User: What surface does this minibinder cover on its target, ribonuclease P protein component 4 from Methanosphaera stadtmanae?

Target: MSRRKRPNWINTIALERMQILFEQAEKEFSKHPERSDRYVKLTRNISTKYNIPLPNYWRGRFCKNCNKFLKPGSNLRVRLSNNTISRKCLECGDLKKVPYTKKN

Starting binder: QEEEENIDAEYEKETAIALDMVYHVVKKRKKELIIEFIRYLIRLLKKGRDTENIRKLLRIAIRLLEEQ

Predicted starting complex, target first:
């Protein structure tokens, strides 16, 4: 957040909208997951339209393959195996892995 | 596919949150993020939920912090 010297008011409003959309996506997911998916789409559109990177709290909270909102323990499964952490979207099967032992 | 049968729903939720957090912590490797994650894991351990996964995650986070 402190990266910009002087964000214009458009960027401030866009960031506020992204935060509101995230809070709504989290609140609505259990009863209305389709609304949470719409909030993902809206947030990504704001990010693209204003060329503003998604805030950190949005990271990993939607699937880049199927564009659905992800909630750990529900439609997102993360597992530790040998030296990797695997992250799977249960909506589309998208699987990503990262090593957690960077230095051997 | 049918691997989720052994875990209590409440344990799975908190553990799943911690597991997702460590994925991003490992991917980003930022000191502030690692420290926040360590504090969160200690909070989970203080609740008396003494799982191998939480302890393993804490070891990973501490090692990542030392590498920064």
């Amino acid at each position: 957040m402190s990266r910009r010297k002087r964000p214009n008011w458009i960027n401030t409003i866009a960031l506020e909208r992204m935060q509101i959309l995230f809070e709504q996506a989290e609140k609505e997911f259990s009863k209305h997951p389709e609304r949470s998916d719409r909030y993902v789409k809206l947030t990504r559109n704001i990010s693209t339209k204003y060329n503003i990177p998604l805030p950190n709290y949005w990271r990993g909270r939607f699937c880049k393959n199927c564009n659905k909102f992800l909630k750990p323990g529900s439609n997102l499964r993360v597992r530790l195996s040998n030296n990797t952490i695997s992250r799977k979207c249960l909506e589309c099967g998208d699987l990503k892995k990262v090593p957690y032992t960077k230095k051997n | 596919q049918e691997e989720e049968e052994n875990i209590d729903a409440e344990y799975e939720k908190e553990t799943a949150i911690a597991l997702d957090m460590v994925y991003h912590v490992v991917k980003k490797r930022k000191k502030e993020l690692i420290i926040e994650f360590i504090r969160y894991l200690i909070r989970l351990l203080k609740k008396g939920r003494d799982t191998e996964n939480i302890r393993k995650l804490l070891r990973i986070a501490i090692r990542l912090l030392e590498e920064q």

Reply: It covers a hydrophobic patch formed by the target's Pro72, Val78, Leu80, Ile85, Val98 and Tyr100, alongside positively charged Arg59, Arg87 and Lys96. The binder's first helix makes most contacts, with help from its third. All structures and binding outcomes here are predictions from a computed interface, not measurements.

User: Each step alters the template, the best binder so far. What about glutamate 3 to tyrosine, isoleucine 17 to phenylalanine and arginine 29 to tryptophan?

Reply: In the first helix, Glu3 has no lasting contact and Ile17 grazes target Pro72; Arg29, in the following loop, brushes target Pro99. The design ranks far worse. It cannot be placed reliably, and no single change can be blamed.

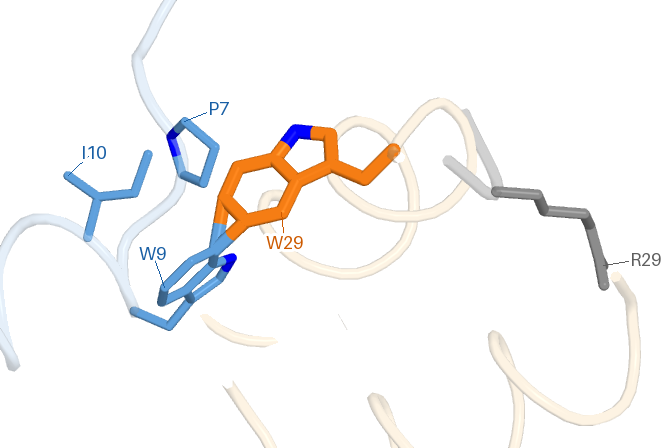
Arginine 29 (gray) to tryptophan (orange), with target Pro7, Trp9 and Ile10 (blue) and the old binder overlaid on the new pose. Here and below, any dashes link polar atoms that lie close in one sampled model; the text counts only contacts that most of the models share.

User: And alanine 9 to valine?

Reply: Ala9, in the first helix, has no steady partner. Predicted affinity is essentially unchanged, so the template stays. Valine meets target Arg77 and Arg79 while binder Leu19 loses target Leu80, so gains and losses may cancel.

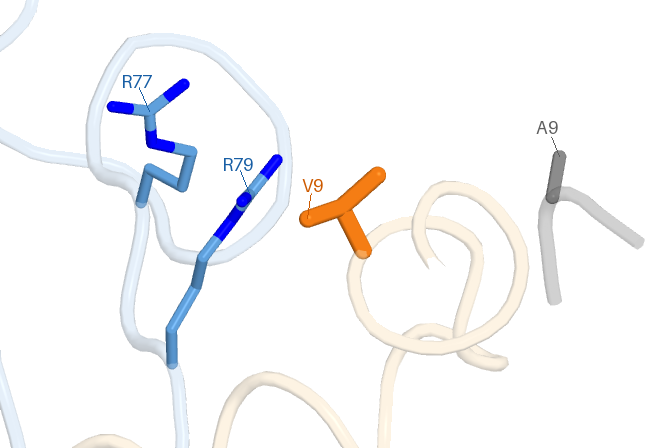
Alanine 9 to valine near target Arg77 and Arg79, old binder overlaid on the new pose.

User: What does lysine 28 to glutamine do?

Reply: Lys28 ends the first helix near a like charge, target Arg59. This step ranks about level and is not kept. Glutamine grazes target Asn56, the binder shifts, and its Asp20 loses a salt bridge to target Arg87, perhaps offsetting the relief from repulsion.

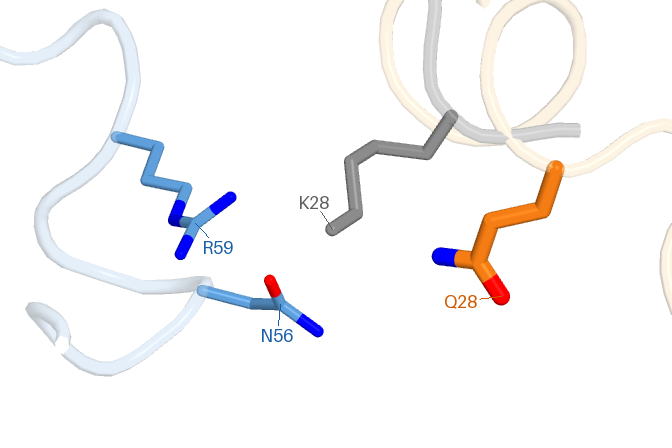
Lysine 28 to glutamine beside target Asn56 and Arg59.

User: How about isoleucine 17 to glutamate with aspartate 20 to glutamate?

Reply: Ile17 skims target Pro72, while Asp20 rests against that proline and pairs with target Arg87. Predicted affinity is far lower, with no dependable pose. Extra charge or length may fit poorly beside the proline, but the changes are not separated.

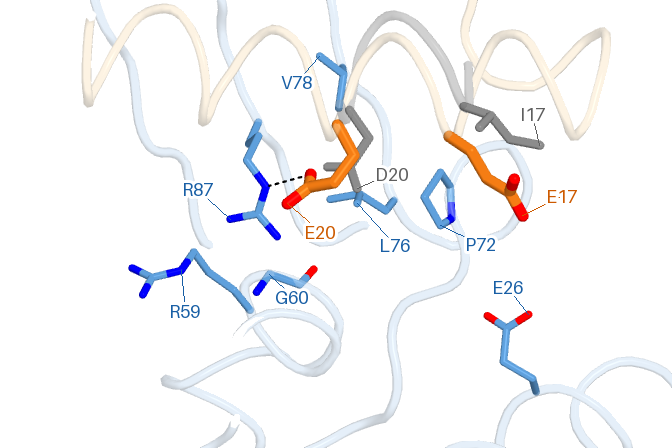
Isoleucine 17 and aspartate 20 to glutamate, with target Pro72 and Arg87.

User: Leucine 19 to phenylalanine?

Reply: Leu19, in the first helix, lies against target Val78 and Leu80. This probably ranks worse. Its placement is uncertain; the ring may be too bulky here.

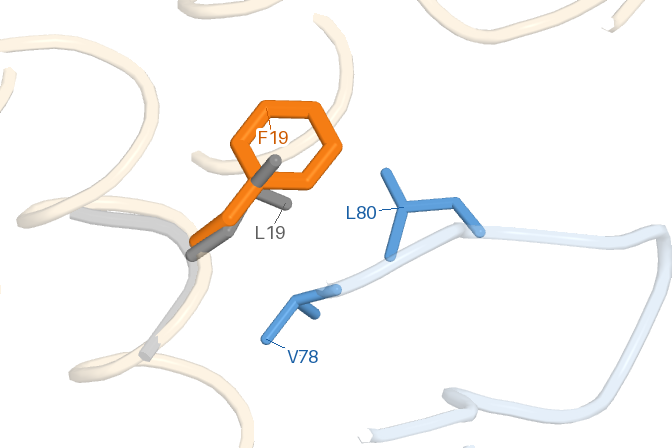
Leucine 19 to phenylalanine beside target Val78 and Leu80.

User: What about leucine 19 to valine, tyrosine 23 to tryptophan and arginine 29 to tryptophan?

Reply: Leu19 covers target Val78 and Leu80, Tyr23 spans target Ile85, Arg87, Lys96 and Val98, and Arg29 just reaches target Pro99. The combination is predicted to bind far worse. No clear pose emerges, possibly because two packing residues are reshaped together.

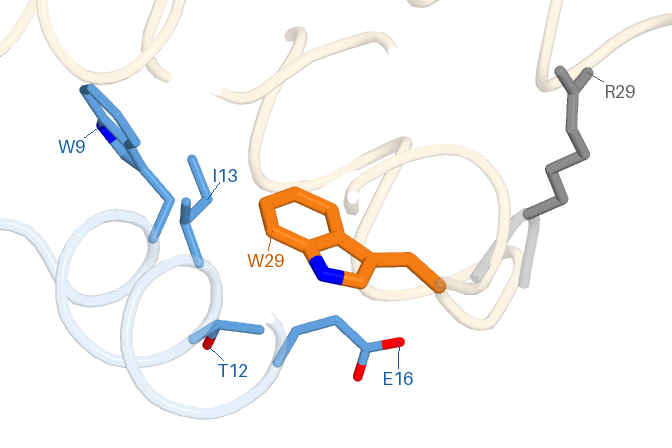
Arginine 29 to tryptophan near target Trp9 and Ile13, old binder overlaid on the new pose.

User: And glutamate 3 to tryptophan, aspartate 20 to glutamate and lysine 28 to aspartate?

Reply: Glu3 lacks a regular partner, Asp20 contacts target Pro72 and Arg87, and Lys28 neighbors target Arg59. The step ranks worse, without a trustworthy pose. Glu20 appears in another losing combination, which makes it suspect without isolating it.

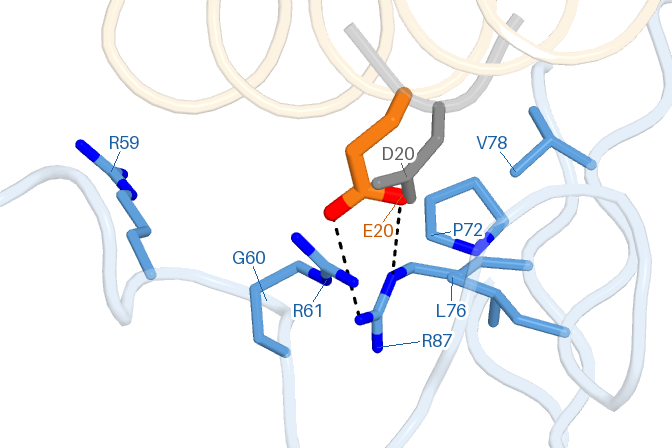
Aspartate 20 to glutamate among target Pro72, Leu76 and Arg87.

User: What happens with lysine 30 to leucine?

Reply: This loop lysine makes no sustained target contact. The change is expected to reduce affinity sharply. The binder has no reliable placement, and the contacts do not explain why.

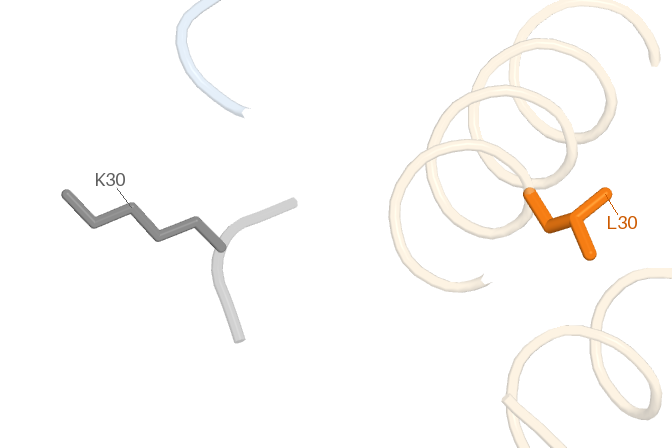
Lysine 30 to leucine, old binder overlaid on the new pose, with no target residue near enough to draw.

User: How about histidine 24 to phenylalanine, lysine 28 to glutamate and arginine 29 to lysine?

Reply: His24 lightly meets target Arg59, Gly60 and Arg87, Lys28 sits near that same Arg59, and Arg29 brushes target Pro99. Predicted affinity is much lower. With the pose unresolved, the responsible change is unclear.

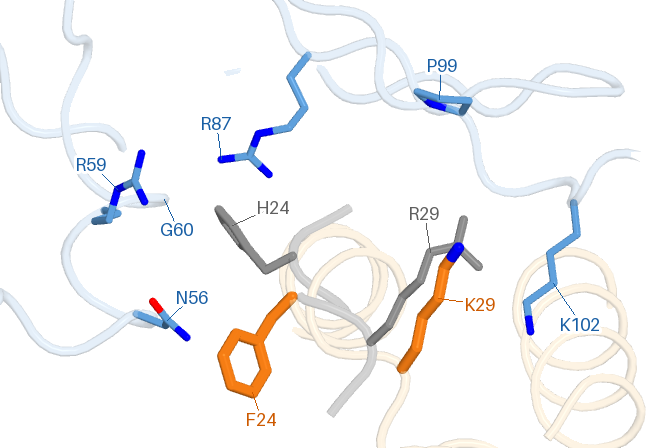
Histidine 24 to phenylalanine and arginine 29 to lysine, with target Arg59, Arg87 and Pro99.

User: Tyrosine 23 to glutamine?

Reply: From the first helix, Tyr23 lies across target Ile85, Arg87, Lys96 and Val98. Its replacement ranks far worse and yields no convincing pose. Glutamine likely lacks the broad ring surface that suits these hydrophobic residues and the carbon chains of arginine and lysine.

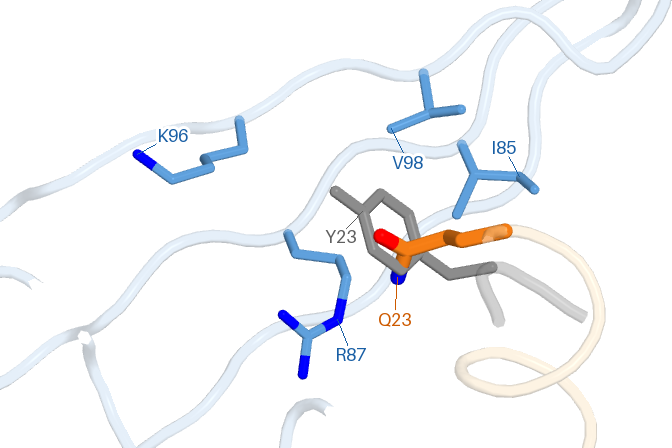
Tyrosine 23 to glutamine among target Ile85, Arg87, Lys96 and Val98.

User: And aspartate 20 to asparagine?

Reply: Asp20, in the first helix, touches target Pro72 and forms a salt bridge with target Arg87. The variant is predicted to bind better and becomes the template. On the target, asparagine keeps Pro72, adds Leu76 and hydrogen-bonds to Arg87, though binder Leu19 loses target Leu80. A neutral amide may be cheaper to bury in this partly hydrophobic spot.

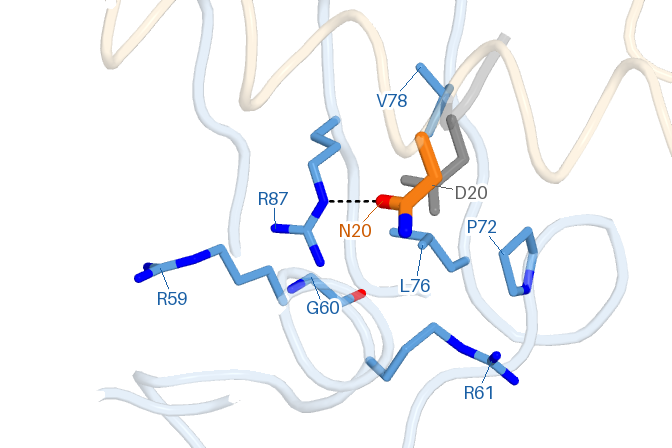
Aspartate 20 to asparagine among target Pro72, Leu76 and Arg87.

User: What about leucine 19 to tyrosine, arginine 29 to leucine and isoleucine 60 to valine?

Reply: Leu19 touches target Val78, Arg29 now hydrogen-bonds to the backbone of target Pro99, and third-helix Ile60 meets target Leu80 and Tyr100. Together the changes are predicted to diminish binding greatly, leaving no credible pose. Crowding, a lost hydrogen bond or thinner packing could each contribute.

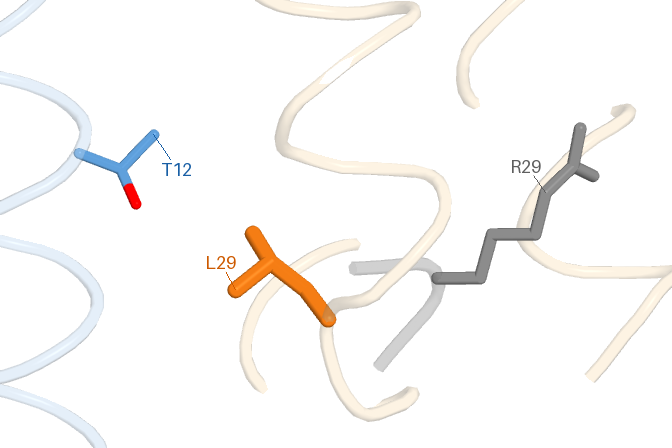
Arginine 29 to leucine near target Thr12, old binder overlaid on the new pose.

User: How about leucine 19 to isoleucine with asparagine 20 to leucine?

Reply: Leu19 rests on target Val78, and Asn20 engages target Pro72, Leu76 and Arg87. Predicted affinity is higher, and both changes enter the template. In a shifted pose, Ile19 reaches target Val78 and Leu80, while Leu20 contacts target Gly60, Arg61, Pro72, Leu76 and Arg87. Binder Asp8 also gains a salt bridge to target Arg79. Broader packing may outweigh the lost hydrogen bond, though neither change can be credited alone.

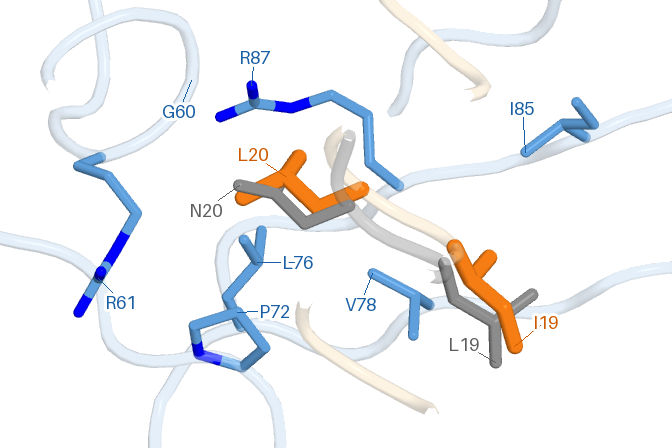
Leucine 19 to isoleucine and asparagine 20 to leucine, with target Pro72, Val78 and Arg87.

User: Tyrosine 23 to histidine?

Reply: Tyr23 now covers target Ile85, Arg87, Lys96, Lys97 and Val98. Histidine is expected to reduce affinity greatly. No secure pose results, suggesting that a smaller, more polar ring cannot cover this surface adequately.

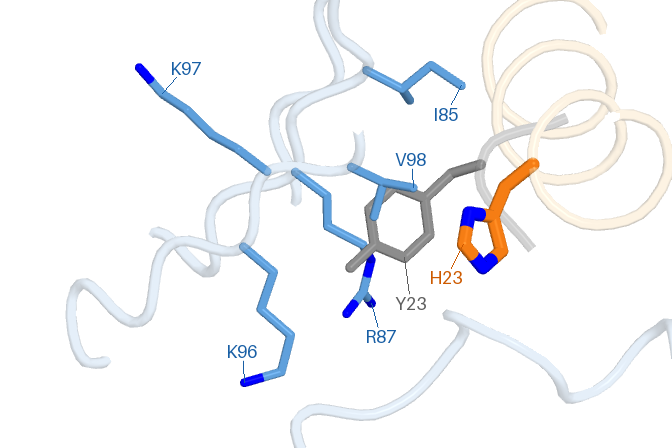
Tyrosine 23 to histidine among target Ile85, Arg87, Lys96, Lys97 and Val98.

User: And tyrosine 11 to methionine, leucine 20 to asparagine and valine 26 to alanine?

Reply: Along the first helix, Tyr11 contacts target Val78 and Arg79 and hydrogen-bonds to the backbone of target Leu80. Leu20 sits around target Pro72 and Arg87, and Val26 meets target Val98 and Tyr100. The step ranks better and becomes the template. Asn20 hydrogen-bonds to the target's Arg87 and Gly60 backbone, while Met11 and Ala26 make only glancing contacts. Those bonds may compensate for lighter packing, but the contributions cannot be separated.

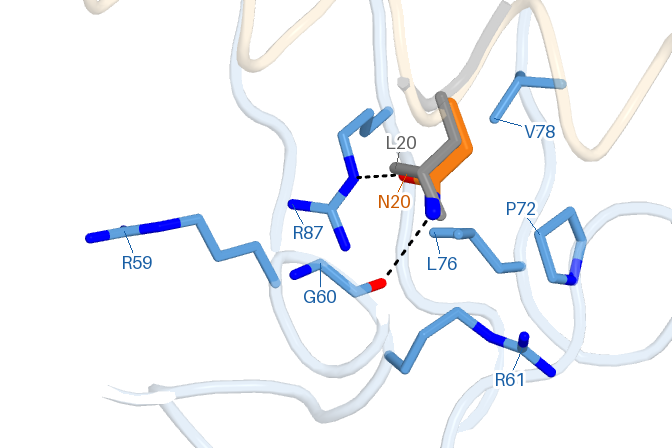
Leucine 20 to asparagine among target Gly60, Pro72, Leu76 and Arg87.

User: What does lysine 28 to glutamate do alone?

Reply: Lys28 still sits near target Arg59. The change is predicted to boost binding slightly and is carried forward. Glu28 forms a salt bridge with that arginine, while binder Asn20 loses its bond to target Gly60. Attraction replacing repulsion likely helps, though modestly: earlier combinations with an acid here still rank below their template.

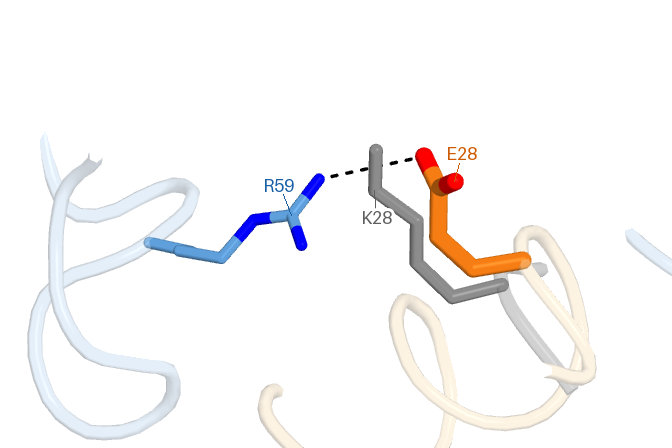
Lysine 28 to glutamate beside target Arg59.

User: What about alanine 9 to valine, isoleucine 19 to alanine and histidine 24 to phenylalanine?

Reply: Ala9 has no stable contact, Ile19 touches target Val78, and His24 lies against target Arg59 and Arg87. This design is predicted to bind worse. Val9 finds no partner, Ala19 and Phe24 retain those contacts, and Phe24 adds target Gly60. Binder Ile17 and Lys56 lose target Pro72 and Leu80, respectively, so looser packing may be responsible.

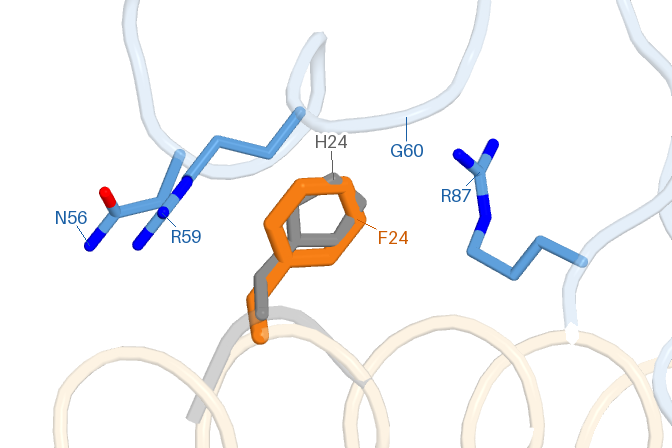
Histidine 24 to phenylalanine among target Asn56, Arg59, Gly60 and Arg87.

User: And alanine 9 to valine, lysine 13 to glycine and threonine 51 to valine?

Reply: Ala9 and third-helix Thr51 lack steady partners, and Lys13 grazes target Pro72 and Ser74. Predicted affinity is far lower. The pose moves: Val9 reaches target Gly73, Arg77 and Val78, while binder Ile17 and Asn20 lose target Pro72. Glycine may destabilize the first helix, but its effect is not isolated.

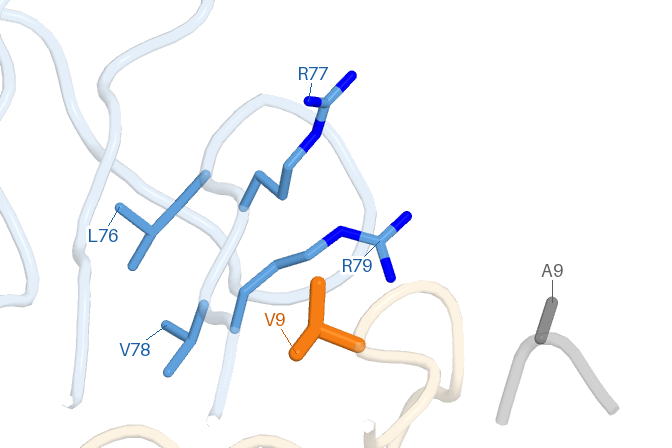
Alanine 9 to valine near target Arg77 and Val78, old binder overlaid on the new pose.

User: Which design ranks best overall?

Reply: It is this one: QEEEENIDAEMEKETAIAINMVYHVAKERKKELIIEFIRYLIRLLKKGRDTENIRKLLRIAIRLLEEQ

It carries tyrosine 11 to methionine, leucine 19 to isoleucine, aspartate 20 to asparagine, valine 26 to alanine and lysine 28 to glutamate. It ranks far better than the start, with moderate confidence in its predicted interface.

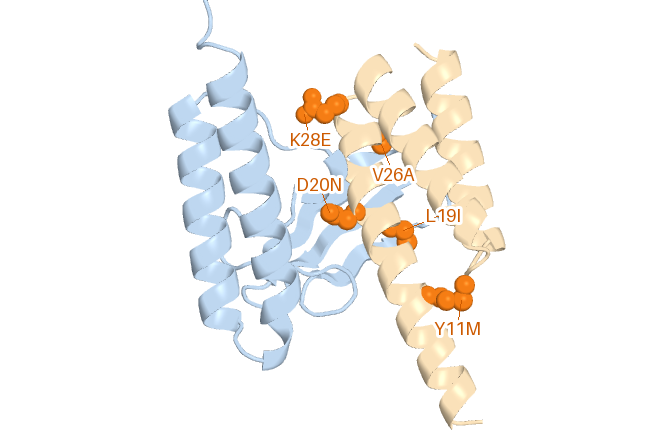
The whole final complex, target pale blue and binder pale orange, with side chains that differ from the start as orange spheres.

User: What does this target want from a binder?

Reply: The predictions favor a first helix with tyrosine at 23 across target Ile85, Arg87 and Lys96 through Val98, and an aliphatic residue such as isoleucine at 19 against target Val78. They favor a neutral residue at binder position 20, either asparagine bonding to target Arg87 or, alongside Ile19, leucine. Glutamate at 28 adds a little opposite target Arg59. In support, binder Arg29 bonds to the backbone of target Pro99, and binder Ile60 covers target Leu80 and Tyr100.

They disfavor glutamine or histidine at binder position 23, leucine at 30 and probably phenylalanine at 19. Glutamate at 20, glycine at 13 and replacements of Arg29 also warrant caution, although they appear only alongside other changes.